Target, a Lar-family restriction alleviation protein from Bacteroidales (possibly a single domain): MNKKVILPCPFCGEIPVLERQYLPASLCLSCKNDNCYVNPAIEITVFCKQNSDGFTFAPQFEQHENEIIEKWNKRNV

Starting antibody Fv, numbered sequentially along each chain: VH: EVQLVQSGGDLVQPGGSLRLSCAVSGFRLRKYVMTWVRQAPGRGLEWVSLITLVGSTFYADSVKGRFTISRDNSKNTLYLQMNSLRVEDTAVYYCARVSNYSGDFSNFDYWGQGTLVTVSS VL: DIQMTQSPSALSASVGDRVTITCQASQDIGNKVNWYQQKPGKAPKLLIYDNDKLHTGVPSRFSGGGSGTDFTFTISSLQPEDIATYYCHQYFSSSLTFGQGTKVELK

Computed backbone of the complex, before any changes:
């Protein structure tokens, strides 16, 4: 799968960080720069597939990665 | 240095309410997932609640609907509002920072000193 | 919920002994286990994260291993300051459950 390019933070210009979260099953994309006075962050939920035991879940992170990158990259003019 | 300083523990009657505070220093609260963990006297650790970077909140089934995690990033302070308290909520409550050493928010690398909440009639 | 079952619940050992604690998950959790140390009256302290990685400042006598459902925590040579209760903790999915703890005492 071709991962989209993550644009720099629109406030400080540093490279943001994409992270997987297990509780809740989500992706988070955020600016971690200590010198950024905004530190923007966004989060989306990811689908979970139910495991064969019927009550535990497997987060499907990879298929949502371009979705959160597109949201992060969107800049209003 | 990273510090988490807790306050707000008390003796309350069943059905009562209490708000715990966790003031942090040495890091910006807005940059970290934060969590509450409790430990009943003589018992093991039990996860209670978690708040994400964007403010999404999650709860153990045992406290869902009664407890509310929140934070004020401008005051660098995490809160746990506890309502409809029950005797089984009696525990030392710890706040903790969730850190990402491997790209996942998964380990609790710094903990507050704990505060005792006692629920008895 | 994923259950984490620790064994033994308590043990006694002498200074210099090798100590092994096990933790069994109710399902395959890959390497998503942390280990914490708690001394009486103190908050827990992170020792091992992501199954086998030492947290900063943790002595090298501590180690973790295993995968899937079976995990081990080892103190290669027990020291008096290692007397504590040890907890495994899973972060694979939704419930973030801890094992019930293993109390380590000096013989």

The target site comprised strand residues L18–Q21, C28, S30, A41 and E43, with loop segments including Y22–P24, C31–N39 and G54–P59. All structures and outcomes here were computed, not measured. Each step mutated the baseline, the best design so far, beginning with an antibody that had no reliably predicted binding mode.

## Step 1: Heavy-chain N100D and F105W

Incorporating heavy-chain N100D and F105W was predicted to reduce affinity. They added negative charge and a larger ring to CDR-H3, but neither antibody docked convincingly, so contacts offered no explanation. Both were discarded.

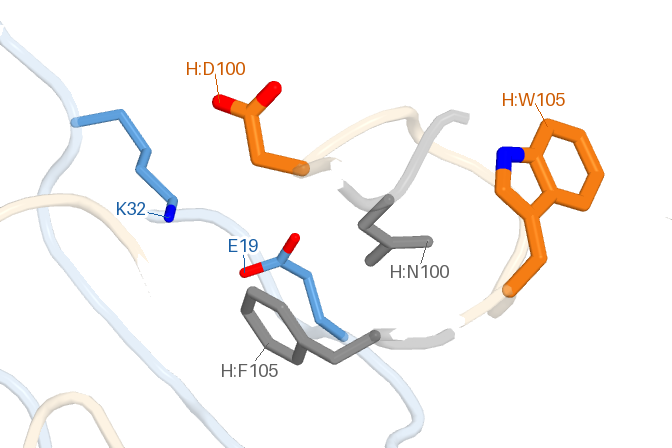
Heavy-chain N100D and F105W near target E19 and K32, with the old binder overlaid on the new pose (old side chains gray, new orange, target blue). Only one of the repeated predictions is pictured each time, with dashes for its possible hydrogen bonds; only those that persist from model to model count as bonds in the text.

## Step 2: Heavy-chain V33R and F58Y

The heavy-chain V33R/F58Y variant was a better predicted binder and became the baseline. A defined pose emerged, with R33 in CDR-H1 packing against target Q21 and hydrogen-bonding to it and to the target backbone at Y22 and L23. Y58 in CDR-H2 rested on target P24. Arginine offers reach and hydrogen-bond donors that valine lacks, a plausible advantage, although the mutations were not separated.

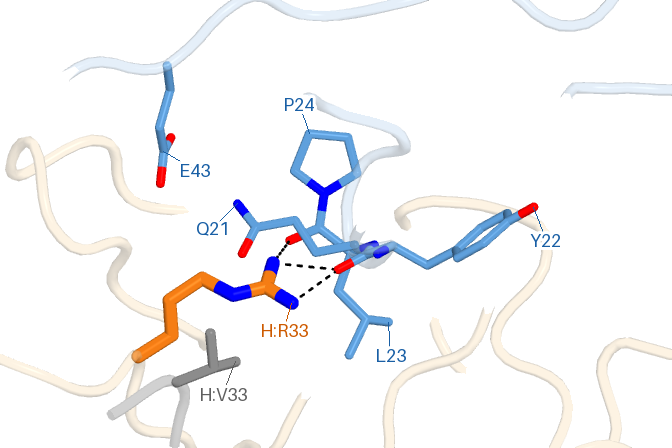
Heavy-chain V33R beside target Q21, Y22, L23 and P24.

## Step 3: Heavy-chain R33S and L53Y

With heavy-chain R33S and L53Y, the antibody was modelled as a much weaker binder, and the baseline stood. The pose became uncertain. Serine was probably too short to replace the arginine's bonds, while tyrosine may have crowded target C28 and A41, where the CDR-H2 leucine had packed.

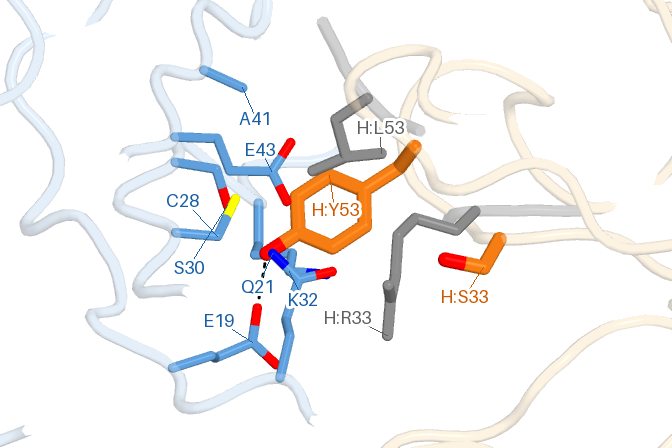
Heavy-chain R33S and L53Y near target Q21, C28 and A41.

## Step 4: Heavy-chain K31H and S106D

Set against the baseline, the heavy-chain K31H/S106D variant showed far superior predicted binding, and both mutations were carried forward. In CDR-H1, histidine kept the lysine's packing on target K32 and N39 but replaced its salt bridge to target D34 with a hydrogen bond. Heavy-chain R28 now formed a salt bridge there, giving up bonds to target C36 and N39.

In CDR-H3, S106 had bonded to the target's Y22 backbone. D106 bonded to the backbone of both Y22 and L23 and packed against them, consistent with a carboxylate's ability to accept bonds from neighboring amides. Heavy-chain N100 also engaged target E19 and R20, while heavy-chain R33 released the Y22 backbone. The gain belonged to the pair.

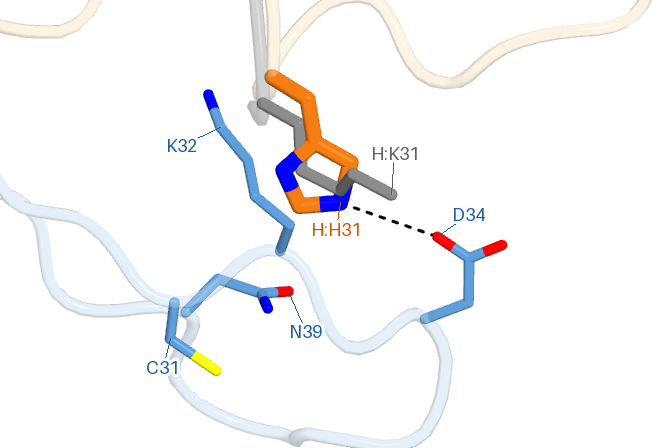
Heavy-chain K31H among target K32, D34 and N39.

## Step 5: Heavy-chain S56N and light-chain Y91W

Engineered into the baseline, heavy-chain S56N and light-chain Y91W greatly loosened predicted binding and were dropped. Asparagine in CDR-H2 hydrogen-bonded to target E43, which serine had only grazed. Tryptophan in CDR-L3 still packed on target Y22 and L23, but CDR-H3 lost packing on target E19 and R20. The larger ring may have disturbed the adjoining loop.

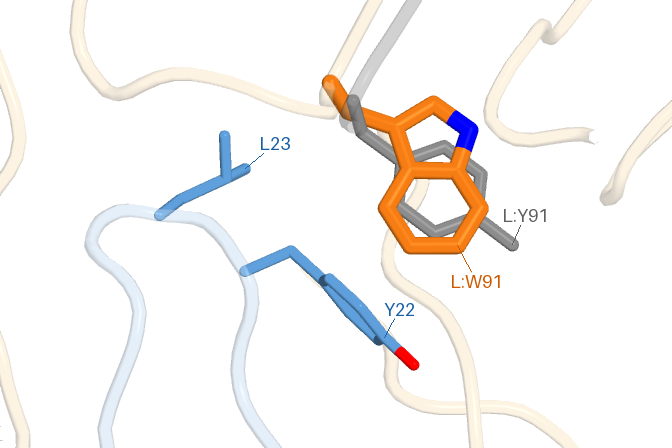
Light-chain Y91W beside target Y22 and L23.

## Step 6: Light-chain K32H and Y91W

Light-chain K32H and Y91W produced much weaker predicted binding, leaving the baseline unchanged. In CDR-L1, the shorter histidine kept the lysine's packing on target Y22 but not its hydrogen bond. W91 touched target Y22 without engaging L23, so both positions had lost part of their hold on this loop.

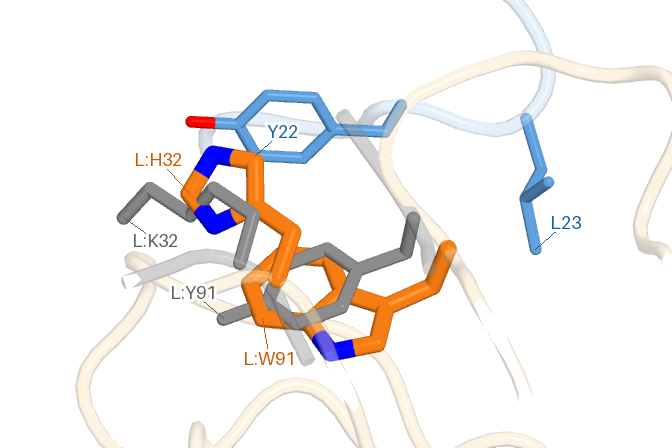
Light-chain K32H and Y91W around target Y22 and L23.

## Step 7: Light-chain D52S and Y91W

Incorporating light-chain D52S and Y91W sharply reduced computed affinity, and neither was kept. Position 52 in CDR-L2 made no consistent target contact with either side chain. W91 again missed target L23, and heavy-chain G103 lost its backbone bond to target R20. Suspicion fell on the tryptophan, though an indirect effect of serine remained possible.

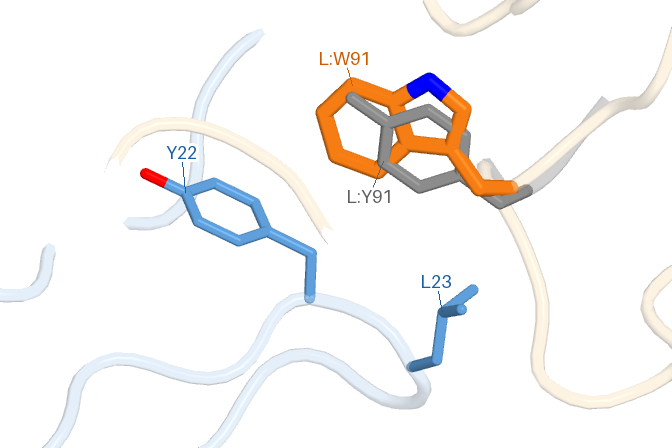
Light-chain Y91W near target Y22 and L23, with the old binder overlaid on the new pose.

## Step 8: Heavy-chain T52S and light-chain Y91W

The variant carrying heavy-chain T52S and light-chain Y91W was a far worse predicted binder than the baseline, which was retained. Without threonine's methyl group, this CDR-H2 position scarcely reached target E43. Tryptophan lost the tyrosine's packing on target L23, and light-chain contacts with target T56 and A58 were also lost.

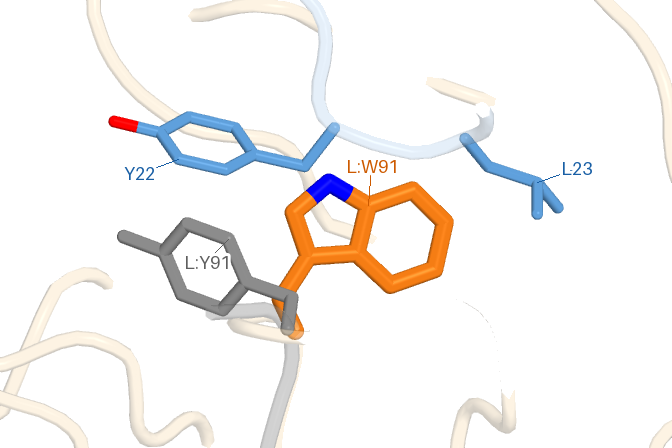
Light-chain Y91W against target Y22 and L23.

## Step 9: Heavy-chain T52S and light-chain K32H

Combining heavy-chain T52S with light-chain K32H gave a weaker modelled binder, which was set aside. Packing on target E43 faded and the hydrogen bond to target Y22 disappeared, as did heavy-chain bonds to the target's L23 backbone. The penalty was smaller than when either mutation accompanied light-chain Y91W, suggesting that tryptophan was the costlier change.

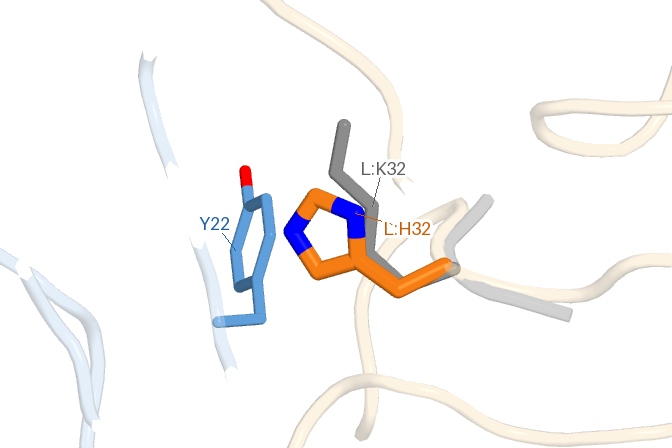
Light-chain K32H beside target Y22.

## Step 10: Heavy-chain R28T and light-chain Y91W

Predicted binding of the heavy-chain R28T, light-chain Y91W variant was far inferior, so the baseline held. In CDR-H1, arginine had packed on target D34, bonded to its backbone and paired with its charge; neutral threonine offered only hydrogen bonding. W91 made just glancing contact with target Y22 and L23. Either loss could have contributed.

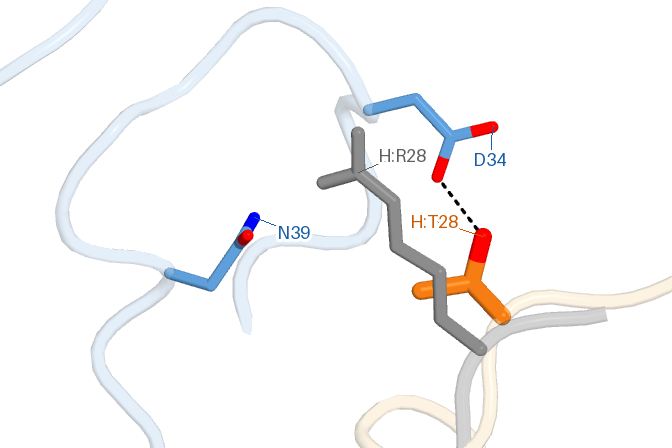
Heavy-chain R28T near target D34 and N39.

## Step 11: Heavy-chain R30Y and Y58F

Heavy-chain R30Y and Y58F loosened computed binding and were not adopted. In CDR-H1, tyrosine exchanged the arginine's bond to the target's V38 backbone for packing and hydrogen bonding with target N39. F58 still packed on target P24, and heavy-chain T52 gained a bond to target E43. These contacts did not clearly explain the decline.

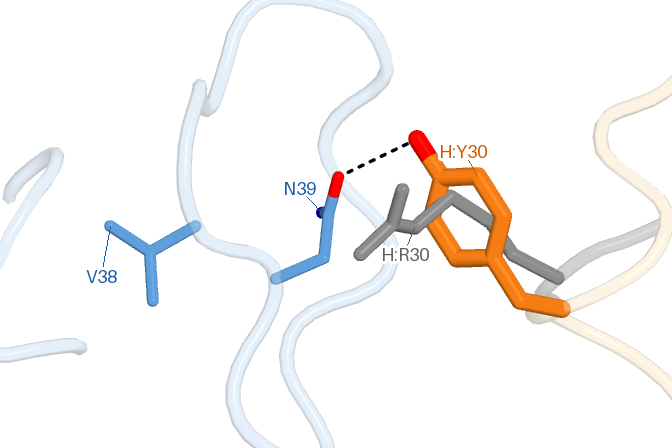
Heavy-chain R30Y beside target V38 and N39.

## Step 12: Heavy-chain R33K and F108P

What heavy-chain R33K and F108P produced was much weaker predicted binding, and both were discarded. No dependable pose remained. Lysine kept the charge but lacked the branched group that had bridged target Q21 and the L23 backbone. Proline removed an aromatic contact with target L23 and may have distorted CDR-H3.

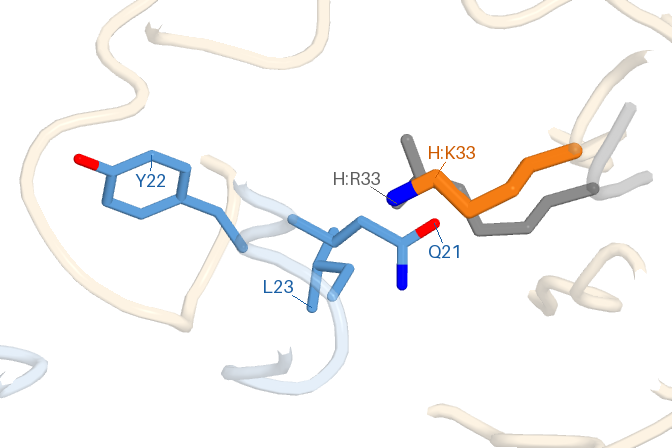
Heavy-chain R33K near target Q21, Y22 and L23.

## Step 13: Heavy-chain R30L and D104F

Incorporating heavy-chain R30L and D104F was predicted to lower affinity greatly, and the baseline stayed. Leucine packed on target N39 but could not replace the arginine's bond to the target's V38 backbone. Phenylalanine in CDR-H3 still packed on target R20, but removed a presumably favorable negative charge beside it. Light-chain Q27 also lost target F55 and T56.

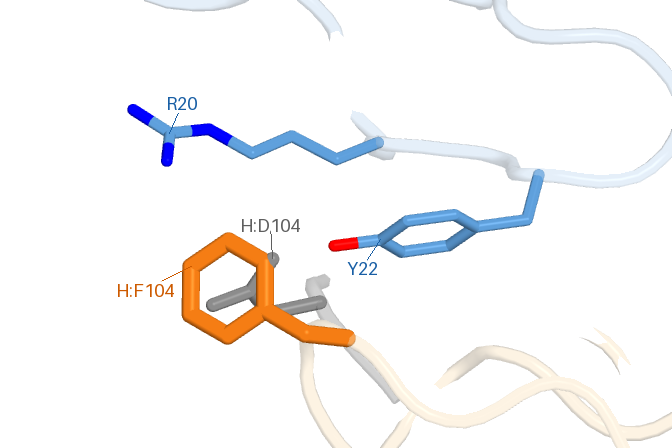
Heavy-chain D104F beside target R20 and Y22.

## Step 14: Heavy-chain R33K and light-chain F92L

The heavy-chain R33K, light-chain F92L variant was a far poorer predicted binder and was rejected. Lysine reached the target's L23 backbone but made no hydrogen bond to target Q21, suggesting that charge alone was insufficient. In CDR-L3, phenylalanine had spanned target T56, F57 and A58; the smaller leucine kept only F57 of these, while touching target Y22.

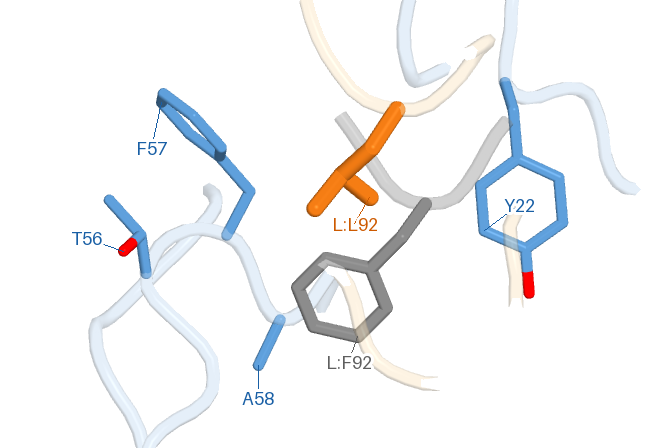
Light-chain F92L among target Y22, T56, F57 and A58.

## Step 15: Heavy-chain R28L and light-chain K32Y

With heavy-chain R28L and light-chain K32Y, the antibody was a much weaker binder in the model, and neither mutation was retained. Tyrosine preserved both packing and hydrogen bonding with target Y22. Leucine merely packed on target D34, forfeiting the salt bridge and backbone bond. That loss was a plausible cause, and a new salt bridge between heavy-chain D104 and target R20 did not rescue the variant.

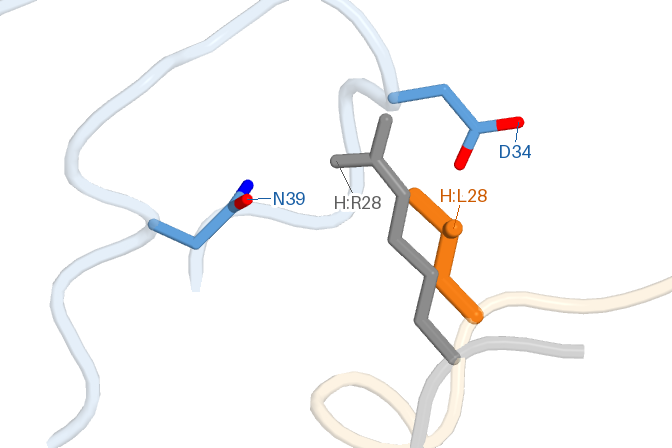
Heavy-chain R28L near target D34 and N39.

## Step 16: Light-chain S93T and L96R

Against the baseline, predicted binding of the light-chain S93T/L96R variant was far inferior, and it was dropped. Position 93 in CDR-L3 only brushed the target with either residue. Arginine packed on target L23 as leucine had, but probably paid for placing a charge against a nonpolar side chain. Heavy-chain G103 also lost its backbone bond to target R20.

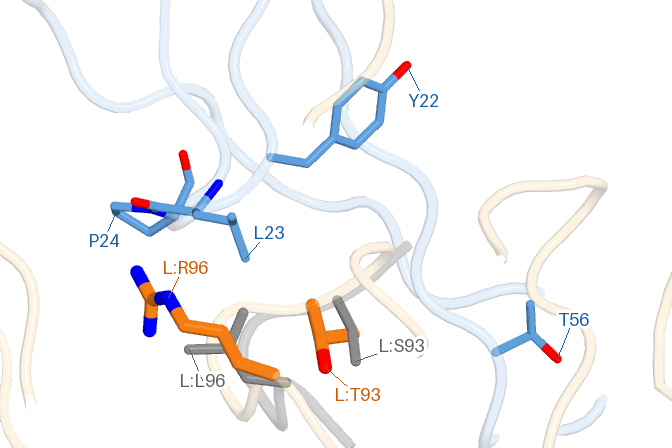
Light-chain S93T and L96R near target Y22, L23, P24 and T56.

## What the target favored

The best design came from step 4 and carried heavy-chain K31H, V33R, F58Y and S106D. It had a confidently modelled interface and far better predicted binding than the starting antibody.

Final sequence: VH: EVQLVQSGGDLVQPGGSLRLSCAVSGFRLRHYRMTWVRQAPGRGLEWVSLITLVGSTYYADSVKGRFTISRDNSKNTLYLQMNSLRVEDTAVYYCARVSNYSGDFDNFDYWGQGTLVTVSS VL: DIQMTQSPSALSASVGDRVTITCQASQDIGNKVNWYQQKPGKAPKLLIYDNDKLHTGVPSRFSGGGSGTDFTFTISSLQPEDIATYYCHQYFSSSLTFGQGTKVELK

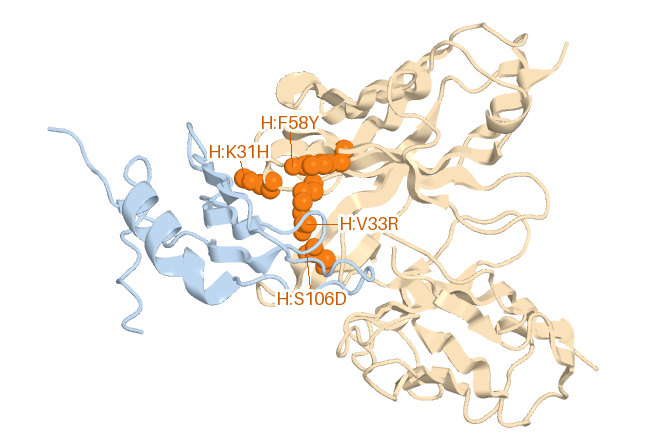
The final complex, with target pale blue, binder pale orange and side chains that differ from the start as orange spheres.

The predictions favored polar recognition of the target's Q21–L23 segment by heavy-chain R33 and D106, with a hydrogen bond from light-chain K32 to target Y22. Nonpolar packing surrounded these bonds: heavy-chain L50 and F108 and light-chain Y91 and L96 on target L23, and a heavy-chain aromatic at 58 on target P24.

Around target D34–N39, they favored heavy-chain arginines at 28 and 30 with histidine at 31. Compact heavy-chain T52, L53 and V54 covered target C28, A41 and E43, while heavy-chain N100, G103 and D104 held target E19 and R20. Light-chain Q27 and aromatic F92 covered target F55–A58.

The changes to avoid, by these predictions, were tryptophan at light-chain 91, replacement of the CDR-H1 arginines, and positive charge at light-chain 96. Because mutations always came in pairs, each single-residue preference remained an inference.